# Designing a minibinder against FlgC

The target is the flagellar basal-body rod protein FlgC from the PVC group.

Target sequence: MSENGVFPMLGISASALEAQAHKMRVIASNIANANTTKDANGEVFRRREVLFVEQLQRQIGGQRSGQPTVNGVRVDRTIEDESSLQRAYRPGHPEADTEGYVTLPNVNPMEEMVDMMIANRSYEANIAAMKSAKSMIAKALEIGK

Starting binder: DLSGLSPEEIIEAARILLKLYKDFKLSKEQKKEIKKTIKKLIKYFKENFEPDEALEEIEKELN

This is the structural model for those sequences.
Amino acid sequence: MSENGVFPMLGISASALEAQAHKMRVIASNIANANTTKDANGEVFRRREVLFVEQLQRQIGGQRSGQPTVNGVRVDRTIEDESSLQRAYRPGHPEADTEGYVTLPNVNPMEEMVDMMIANRSYEANIAAMKSAKSMIAKALEIGK
Amino acid sequence: DLSGLSPEEIIEAARILLKLYKDFKLSKEQKKEIKKTIKKLIKYFKENFEPDEALEEIEKELN
């Protein structure tokens, strides 16, 4: 039969671990650029987010048409958040317009930090699951003595 | 604006960012961005709260 015990669990945990790590990197970039009014292209930074897709497992000769098997999640792409940019009154700012306003990124650093803490919690849980699975494999191999 | 975060949450955020900085595969640009963010959190904390040993350790590890 297709999947037993620990090995599929390791594949799902590794896929989820990679996805969460990438999400944390994107969130960190958003936080770092929360006040970037002029990037390398001369544009105001826009918040980015990660799109996930399900990764379907298929076996050679074992494909199941009516029952897709979900193996985990992987990053499909990083997209820009299309929400409106913020404006703040900062007349001394080098990027201030003639009315004294600066156009700022659509990043809320507090919300991004909360999202990062959530993503980190999931990342740590996946590490713990992988360690537990490795310990079970090691014990199973020891029984052969 | 960090006014909605407790001092404990600021320290936690700084720790997570330091973990990303030290332990993840990052480009040079990403490392610079994260280091800049950690420094902003440290500055904000020092301006608004009493000294904290955990934050001082993070600052030391960043240098």

All structures and outcomes here come from computational prediction, and none was measured in an experiment.

## The binder's first two helices

Trial 1 made the binder replacements Leu17→Ala + Lys25→Ile + Lys40→Ile + Leu41→Ser, which were predicted to weaken binding. Neither the start nor this variant had a reliable placement on the target, so contacts could not explain the result.

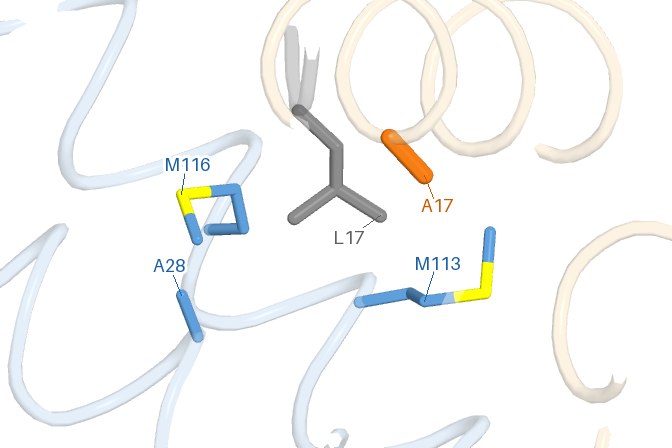
Leu17→Ala near target Ala28, Met113 and Met116, with the old side chain gray, the new one orange and target residues blue. Here and below, any dashes link polar atoms that lie close in one sampled model; the text counts only contacts that most of the models share.

In trial 2, Leu5→Met + Ala13→Met + Leu17→Tyr was predicted to be damaging. Two helix 1 side chains grew larger, but the binding geometry remained too uncertain to interpret.

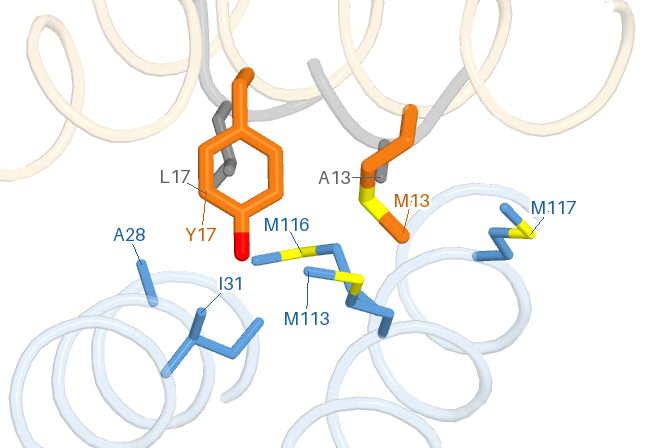
Ala13→Met and Leu17→Tyr near target Ala28, Ile31, Met113, Met116 and Met117.

Trial 3 tried Leu41→Gly alone, and predicted binding weakened. Again there was no dependable pose. Glycine removes a hydrophobic side chain and tends to destabilize helices, and either effect may have contributed.

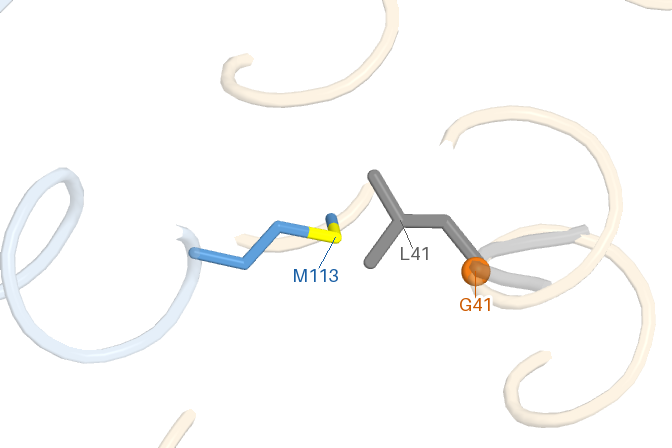
Leu41→Gly near target Met113, with the old binder overlaid on the new pose.

Gln30→Glu, in trial 4, was predicted to strengthen binding greatly and became the running best. A well-defined complex appeared, in which binder Glu30 hydrogen-bonded to target Ser29 and lay against both that residue and Ala32. Glutamate is about the size of glutamine, but its charged carboxylate is a stronger hydrogen-bond acceptor, which may have helped locate helix 2.

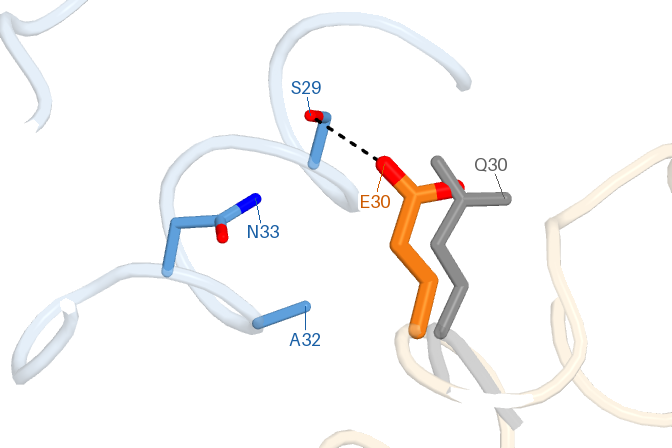
Gln30→Glu near target Ser29, Ala32 and Asn33, with the old binder overlaid on the new pose.

For trial 5, Glu9→Ala + Ala13→Asp + Ile16→Leu + Ile34→Asn was predicted to be severely damaging. Binder residues 9, 13 and 16 had faced a patch spanning target Met113, Met116, Met117 and Asn120, while binder Ile34 had rested on target Ala28, Ile31 and Ala32. The variant docked differently, with helix 1 against target Gly5, Val6, Leu10 and Ala14. Putting charged Asp13 and polar Asn34 opposite hydrophobic surfaces plausibly disfavored the earlier arrangement.

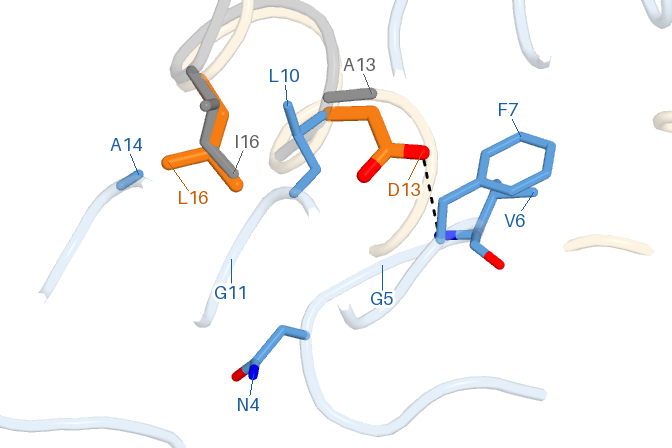
Ile16→Leu and Ala13→Asp near target Gly5, Val6, Leu10 and Ala14, with the old binder overlaid on the new pose.

Trial 6 combined Glu30→Gln + Thr37→Phe + Leu41→Trp and was predicted to weaken binding sharply. The complex lost its definition. This variant undid the replacement from trial 4 and put large rings where binder Thr37 had met target Ile31 and binder Leu41 had met target Met113. Either the lost charge or crowding could have been responsible.

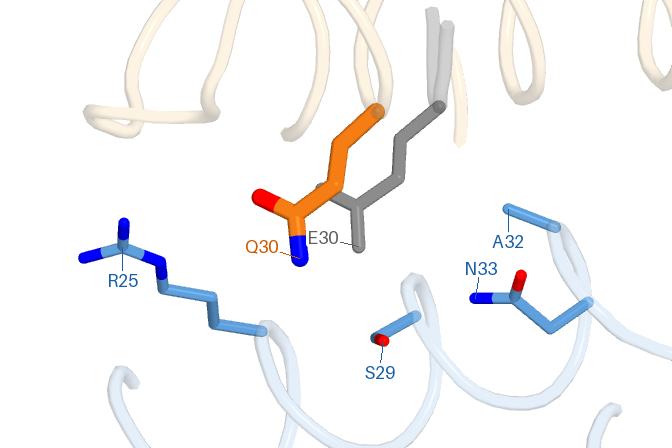
Glu30→Gln near target Arg25, Ser29, Ala32 and Asn33.

In trial 7, Glu9→Ile + Lys40→Val + Tyr44→Met was predicted to be highly damaging, and no reliable placement remained. Of the three original binder residues, only Glu9 had made steady contact, against target Met117. That was too little evidence to assign a cause.

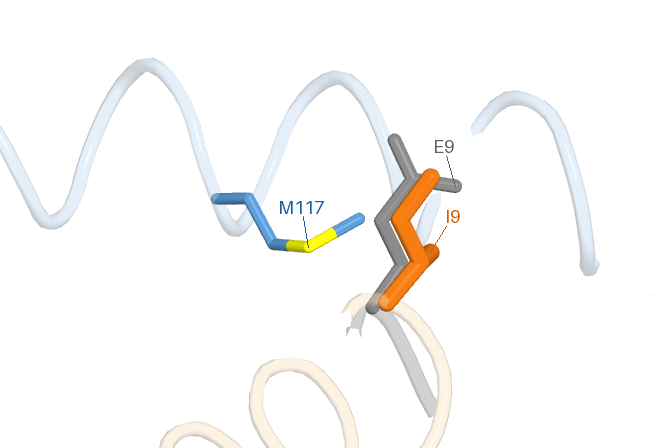
Glu9→Ile near target Met117, with the variant overlaid on the earlier design's pose.

## The binder's loops and neighboring helix positions

Trial 8 introduced Gly4→Glu + Ser6→Lys + Arg15→Leu + Tyr44→Met, a set predicted to be advantageous and carried into the running best. Binder Gly4 had only grazed target Met110, whereas Glu4 packed against it. The other three positions made no steady contact before or after. Elsewhere, binder Leu2 reached target Pro109 and Met113, and binder Leu17 replaced Leu41 against that methionine. Better coverage of this hydrophobic patch may have helped, though no single replacement could be credited.

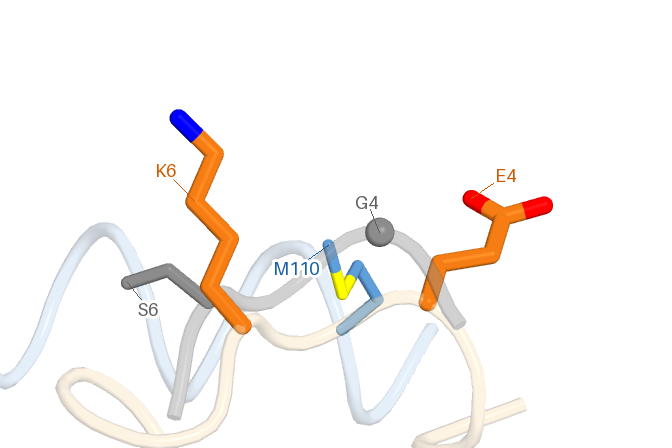
Gly4→Glu and Ser6→Lys near target Met110.

Leu26→Asn + Thr37→Ser + Lys40→Val, in trial 9, was predicted to strengthen binding, and all three entered the running best. In the binder's loop, Leu26 had leaned on target Ala28, while Asn26 instead hydrogen-bonded to target Arg25. Binder Ser37 touched target Ala28, Ile31 and Ala32, where threonine had reached only Ile31. Binder Val40 also settled on target Ile31 and Ala32, where lysine had made no lasting contact.

A smaller residue touching more of the target suggested that helix 2 had moved closer. Helix 1 also adjusted, bringing binder Ile10 and Ala13 onto target Met113 and shifting binder Leu17 to target Ala28, while binder Leu2 lost its contacts.

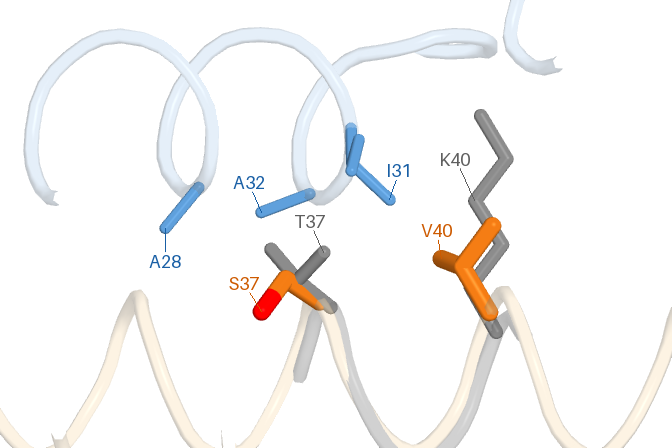
Thr37→Ser and Lys40→Val near target Ala28, Ile31 and Ala32, with the old binder overlaid on the new pose.

Trial 10 tested Asp1→Ser + Glu9→Ile + Phe24→Pro + Ile58→Val, which was predicted to be tolerated but was not kept. Binder position 9 moved from target Met117 to Met110 and Met113. Proline gave up the packing of binder Phe24 against target Ala21, Met24 and Tyr123. Target Arg25 lost a hydrogen bond with binder Lys25 but gained a salt bridge with binder Asp23, and binder positions 1 and 58 stayed out of contact. Gains and losses may have balanced.

All three replacements from trial 7 had now appeared without a net predicted penalty, so their effects apparently depended on the surrounding sequence.

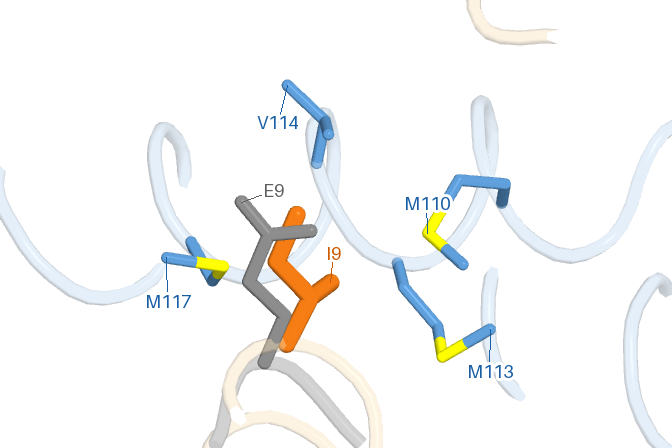
Glu9→Ile near target Met110, Met113, Val114 and Met117.

## The face of helix 2

Trial 11 made only Ser37→Ile and was predicted to weaken binding drastically. Serine had fitted against target Ala28, Ile31 and Ala32, but with isoleucine the binder had no dependable pose. Although this target surface is hydrophobic, the helices probably approached too closely to admit a larger, branched side chain.

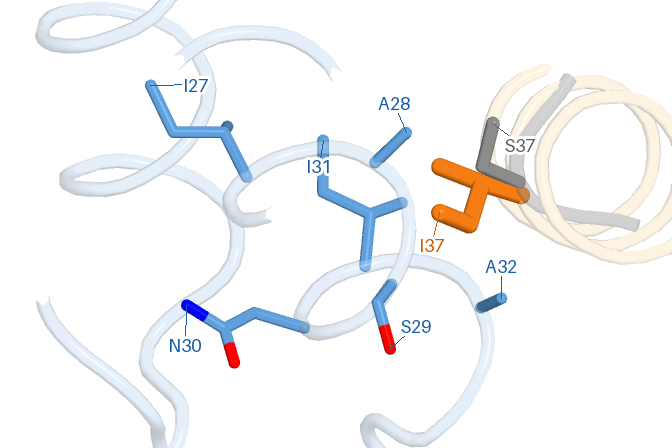
Ser37→Ile near target Ala28, Ile31 and Ala32, with the variant overlaid on the earlier design's pose.

Lys36→Ser, in trial 12, was predicted to be tolerated, leaving the running best unchanged. Binder Lys36 had lain against target Ala32, which the shorter serine only brushed. That contact seemed to contribute little.

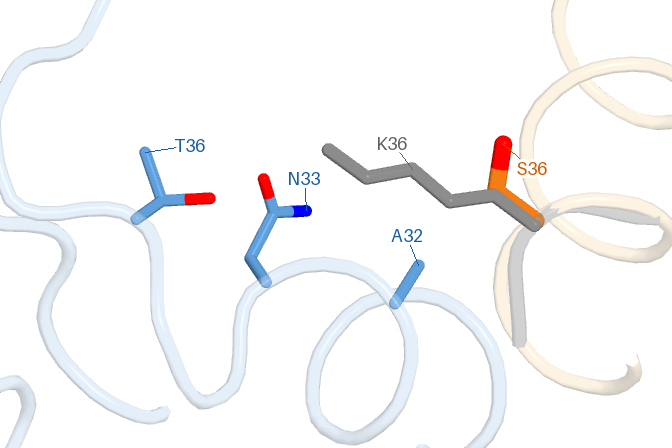
Lys36→Ser near target Ala32, Asn33 and Thr36.

## The end of helix 1 and the following loop

In trial 13, Ile16→Leu + Leu20→Met + Phe24→Leu + Asn26→Pro was predicted to be damaging. Binder Leu16 kept target Met116 and Asn120 but lost Met117, while binder Met20 preserved the contacts with target Met24 and Arg25. Binder Leu24 retained only a glancing contact with target Tyr123. Proline could not reproduce the hydrogen bond from binder Asn26 to target Arg25, and the bonds from binder Lys25 to that arginine and binder Lys19 to target Asn120 also disappeared. These accumulated losses were a likely cause.

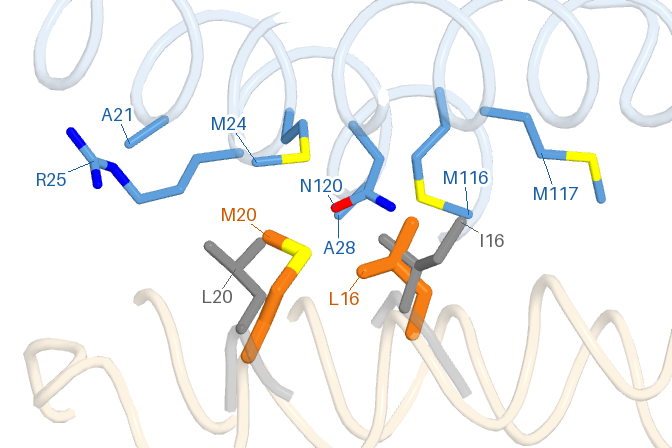
Ile16→Leu and Leu20→Met near target Met24, Arg25, Met116, Met117 and Asn120.

Trial 14, Glu12→Arg + Lys19→Tyr + Leu20→Val, was predicted to weaken binding greatly. Binder Lys19 had provided a hydrogen bond to target Asn120 and a salt bridge to target Glu124, and tyrosine made neither. Binder Arg12 took over the salt bridge but left target Met117, as did binder Ile16. The shorter Val20 only skimmed target Met24 and Arg25, where leucine had packed. Restoring the charge pair from another position apparently could not offset the other losses.

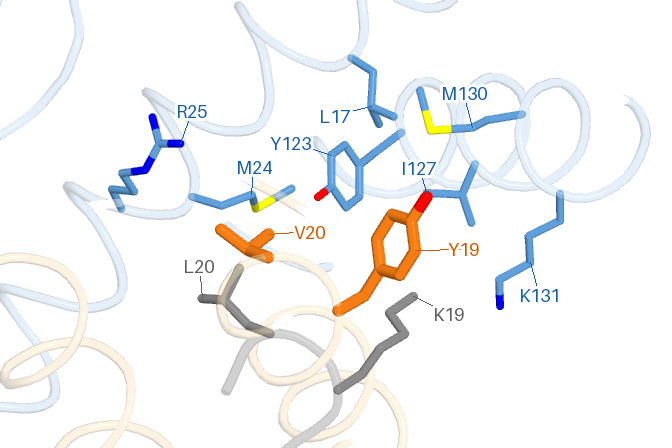
Lys19→Tyr and Leu20→Val near target Met24, Arg25, Tyr123, Ile127 and Met130.

## Across both contact helices

For trial 15, Leu5→Ile + Glu9→Lys + Ser37→Leu + Leu41→Met was predicted to be severely damaging, with no well-defined complex remaining. Binder Leu5, Glu9 and Leu41 had covered target Met110, Met117 and Met113, respectively. Crowding by Leu37 would agree with trial 11, although the other replacements may have contributed.

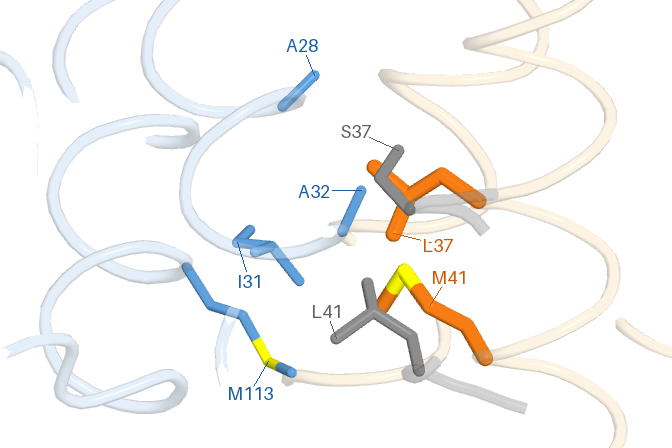
Ser37→Leu and Leu41→Met near target Ala28, Ile31, Ala32 and Met113.

Trial 16 changed Glu30→Tyr, and predicted binding weakened. In the running best, binder Glu30 had come to form a salt bridge with target Arg25. Tyrosine still lay against the arginine but could not pair with its charge, and binder Phe24 also lost its packing. Together with trial 4, this suggested that negative charge mattered at position 30.

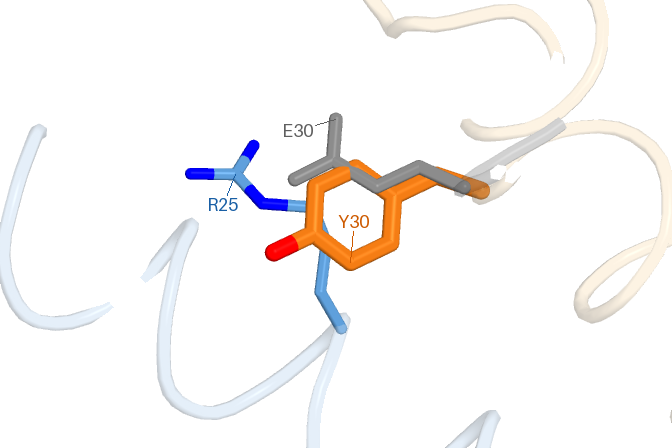
Glu30→Tyr near target Arg25.

In trial 17, Glu4→Tyr + Glu9→Tyr + Ile10→Glu + Ile34→Leu was predicted to be highly damaging. Binder positions 9, 10 and 34 kept their partners, target Met117, Met113 and Ala28. Binder position 4 lost a faint contact with target Met110, and binder Phe24 left target Met24. These small changes did not explain so large an effect, though placing charged Glu10 against a methionine may have been costly.

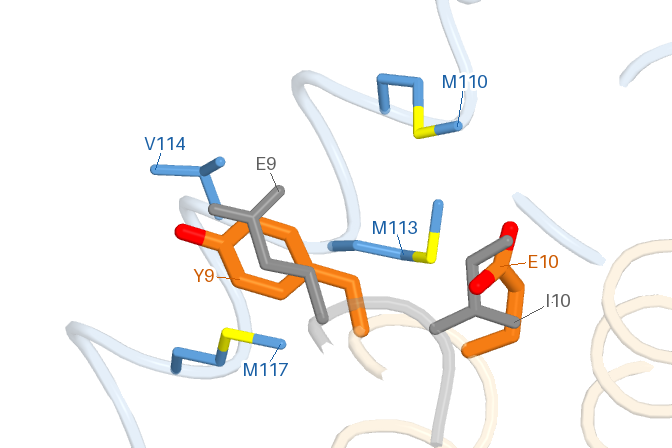
Glu9→Tyr and Ile10→Glu near target Met110, Met113, Val114 and Met117.

## The complete interface

The best design overall came from trial 9 and was predicted to bind far more strongly than the start. It carried Gly4→Glu + Ser6→Lys + Arg15→Leu + Leu26→Asn + Gln30→Glu + Thr37→Ser + Lys40→Val + Tyr44→Met.

Final binder: DLSELKPEEIIEAALILLKLYKDFKNSKEEKKEIKKSIKVLIKMFKENFEPDEALEEIEKELN

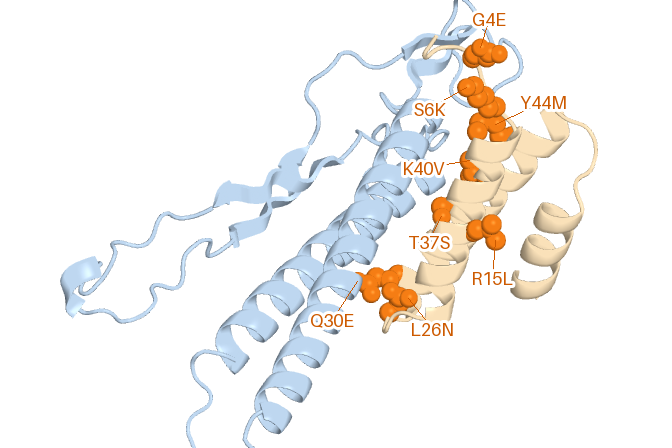
The whole final complex, with the target pale blue, the binder pale orange and side chains that differ from the start as orange spheres.

The predictions favored hydrophobic coverage of target Met110, Met113, Met116 and Met117, supplied by binder Leu5, Ile10, Ala13, Ile16, Leu17, Leu41 and Met44. Binder Leu20 extended the packing to target Met24, as did Phe24, whose loss could be tolerated in combination. Against target Ala28, Ile31 and Ala32, they favored a small residue at binder position 37, with compact, hydrophobic Val40 nearby.

The favored polar partners were an acidic binder residue 30 and hydrogen-bonding Asn26 for target Arg25, binder Glu33 for target Ser29 and Asn33, and basic binder Lys19 for target Asn120 and Glu124. Single replacements supported Glu30 and Ser37 most directly, while the other preferences rested largely on grouped replacements or modelled contacts.

The predictions argued most clearly against enlarging binder position 37 to isoleucine or removing the charge at 30. More tentatively, they disfavored other bulky residues at 37, acidic residues at 10 or 13, and giving up Lys19 and Leu20 together.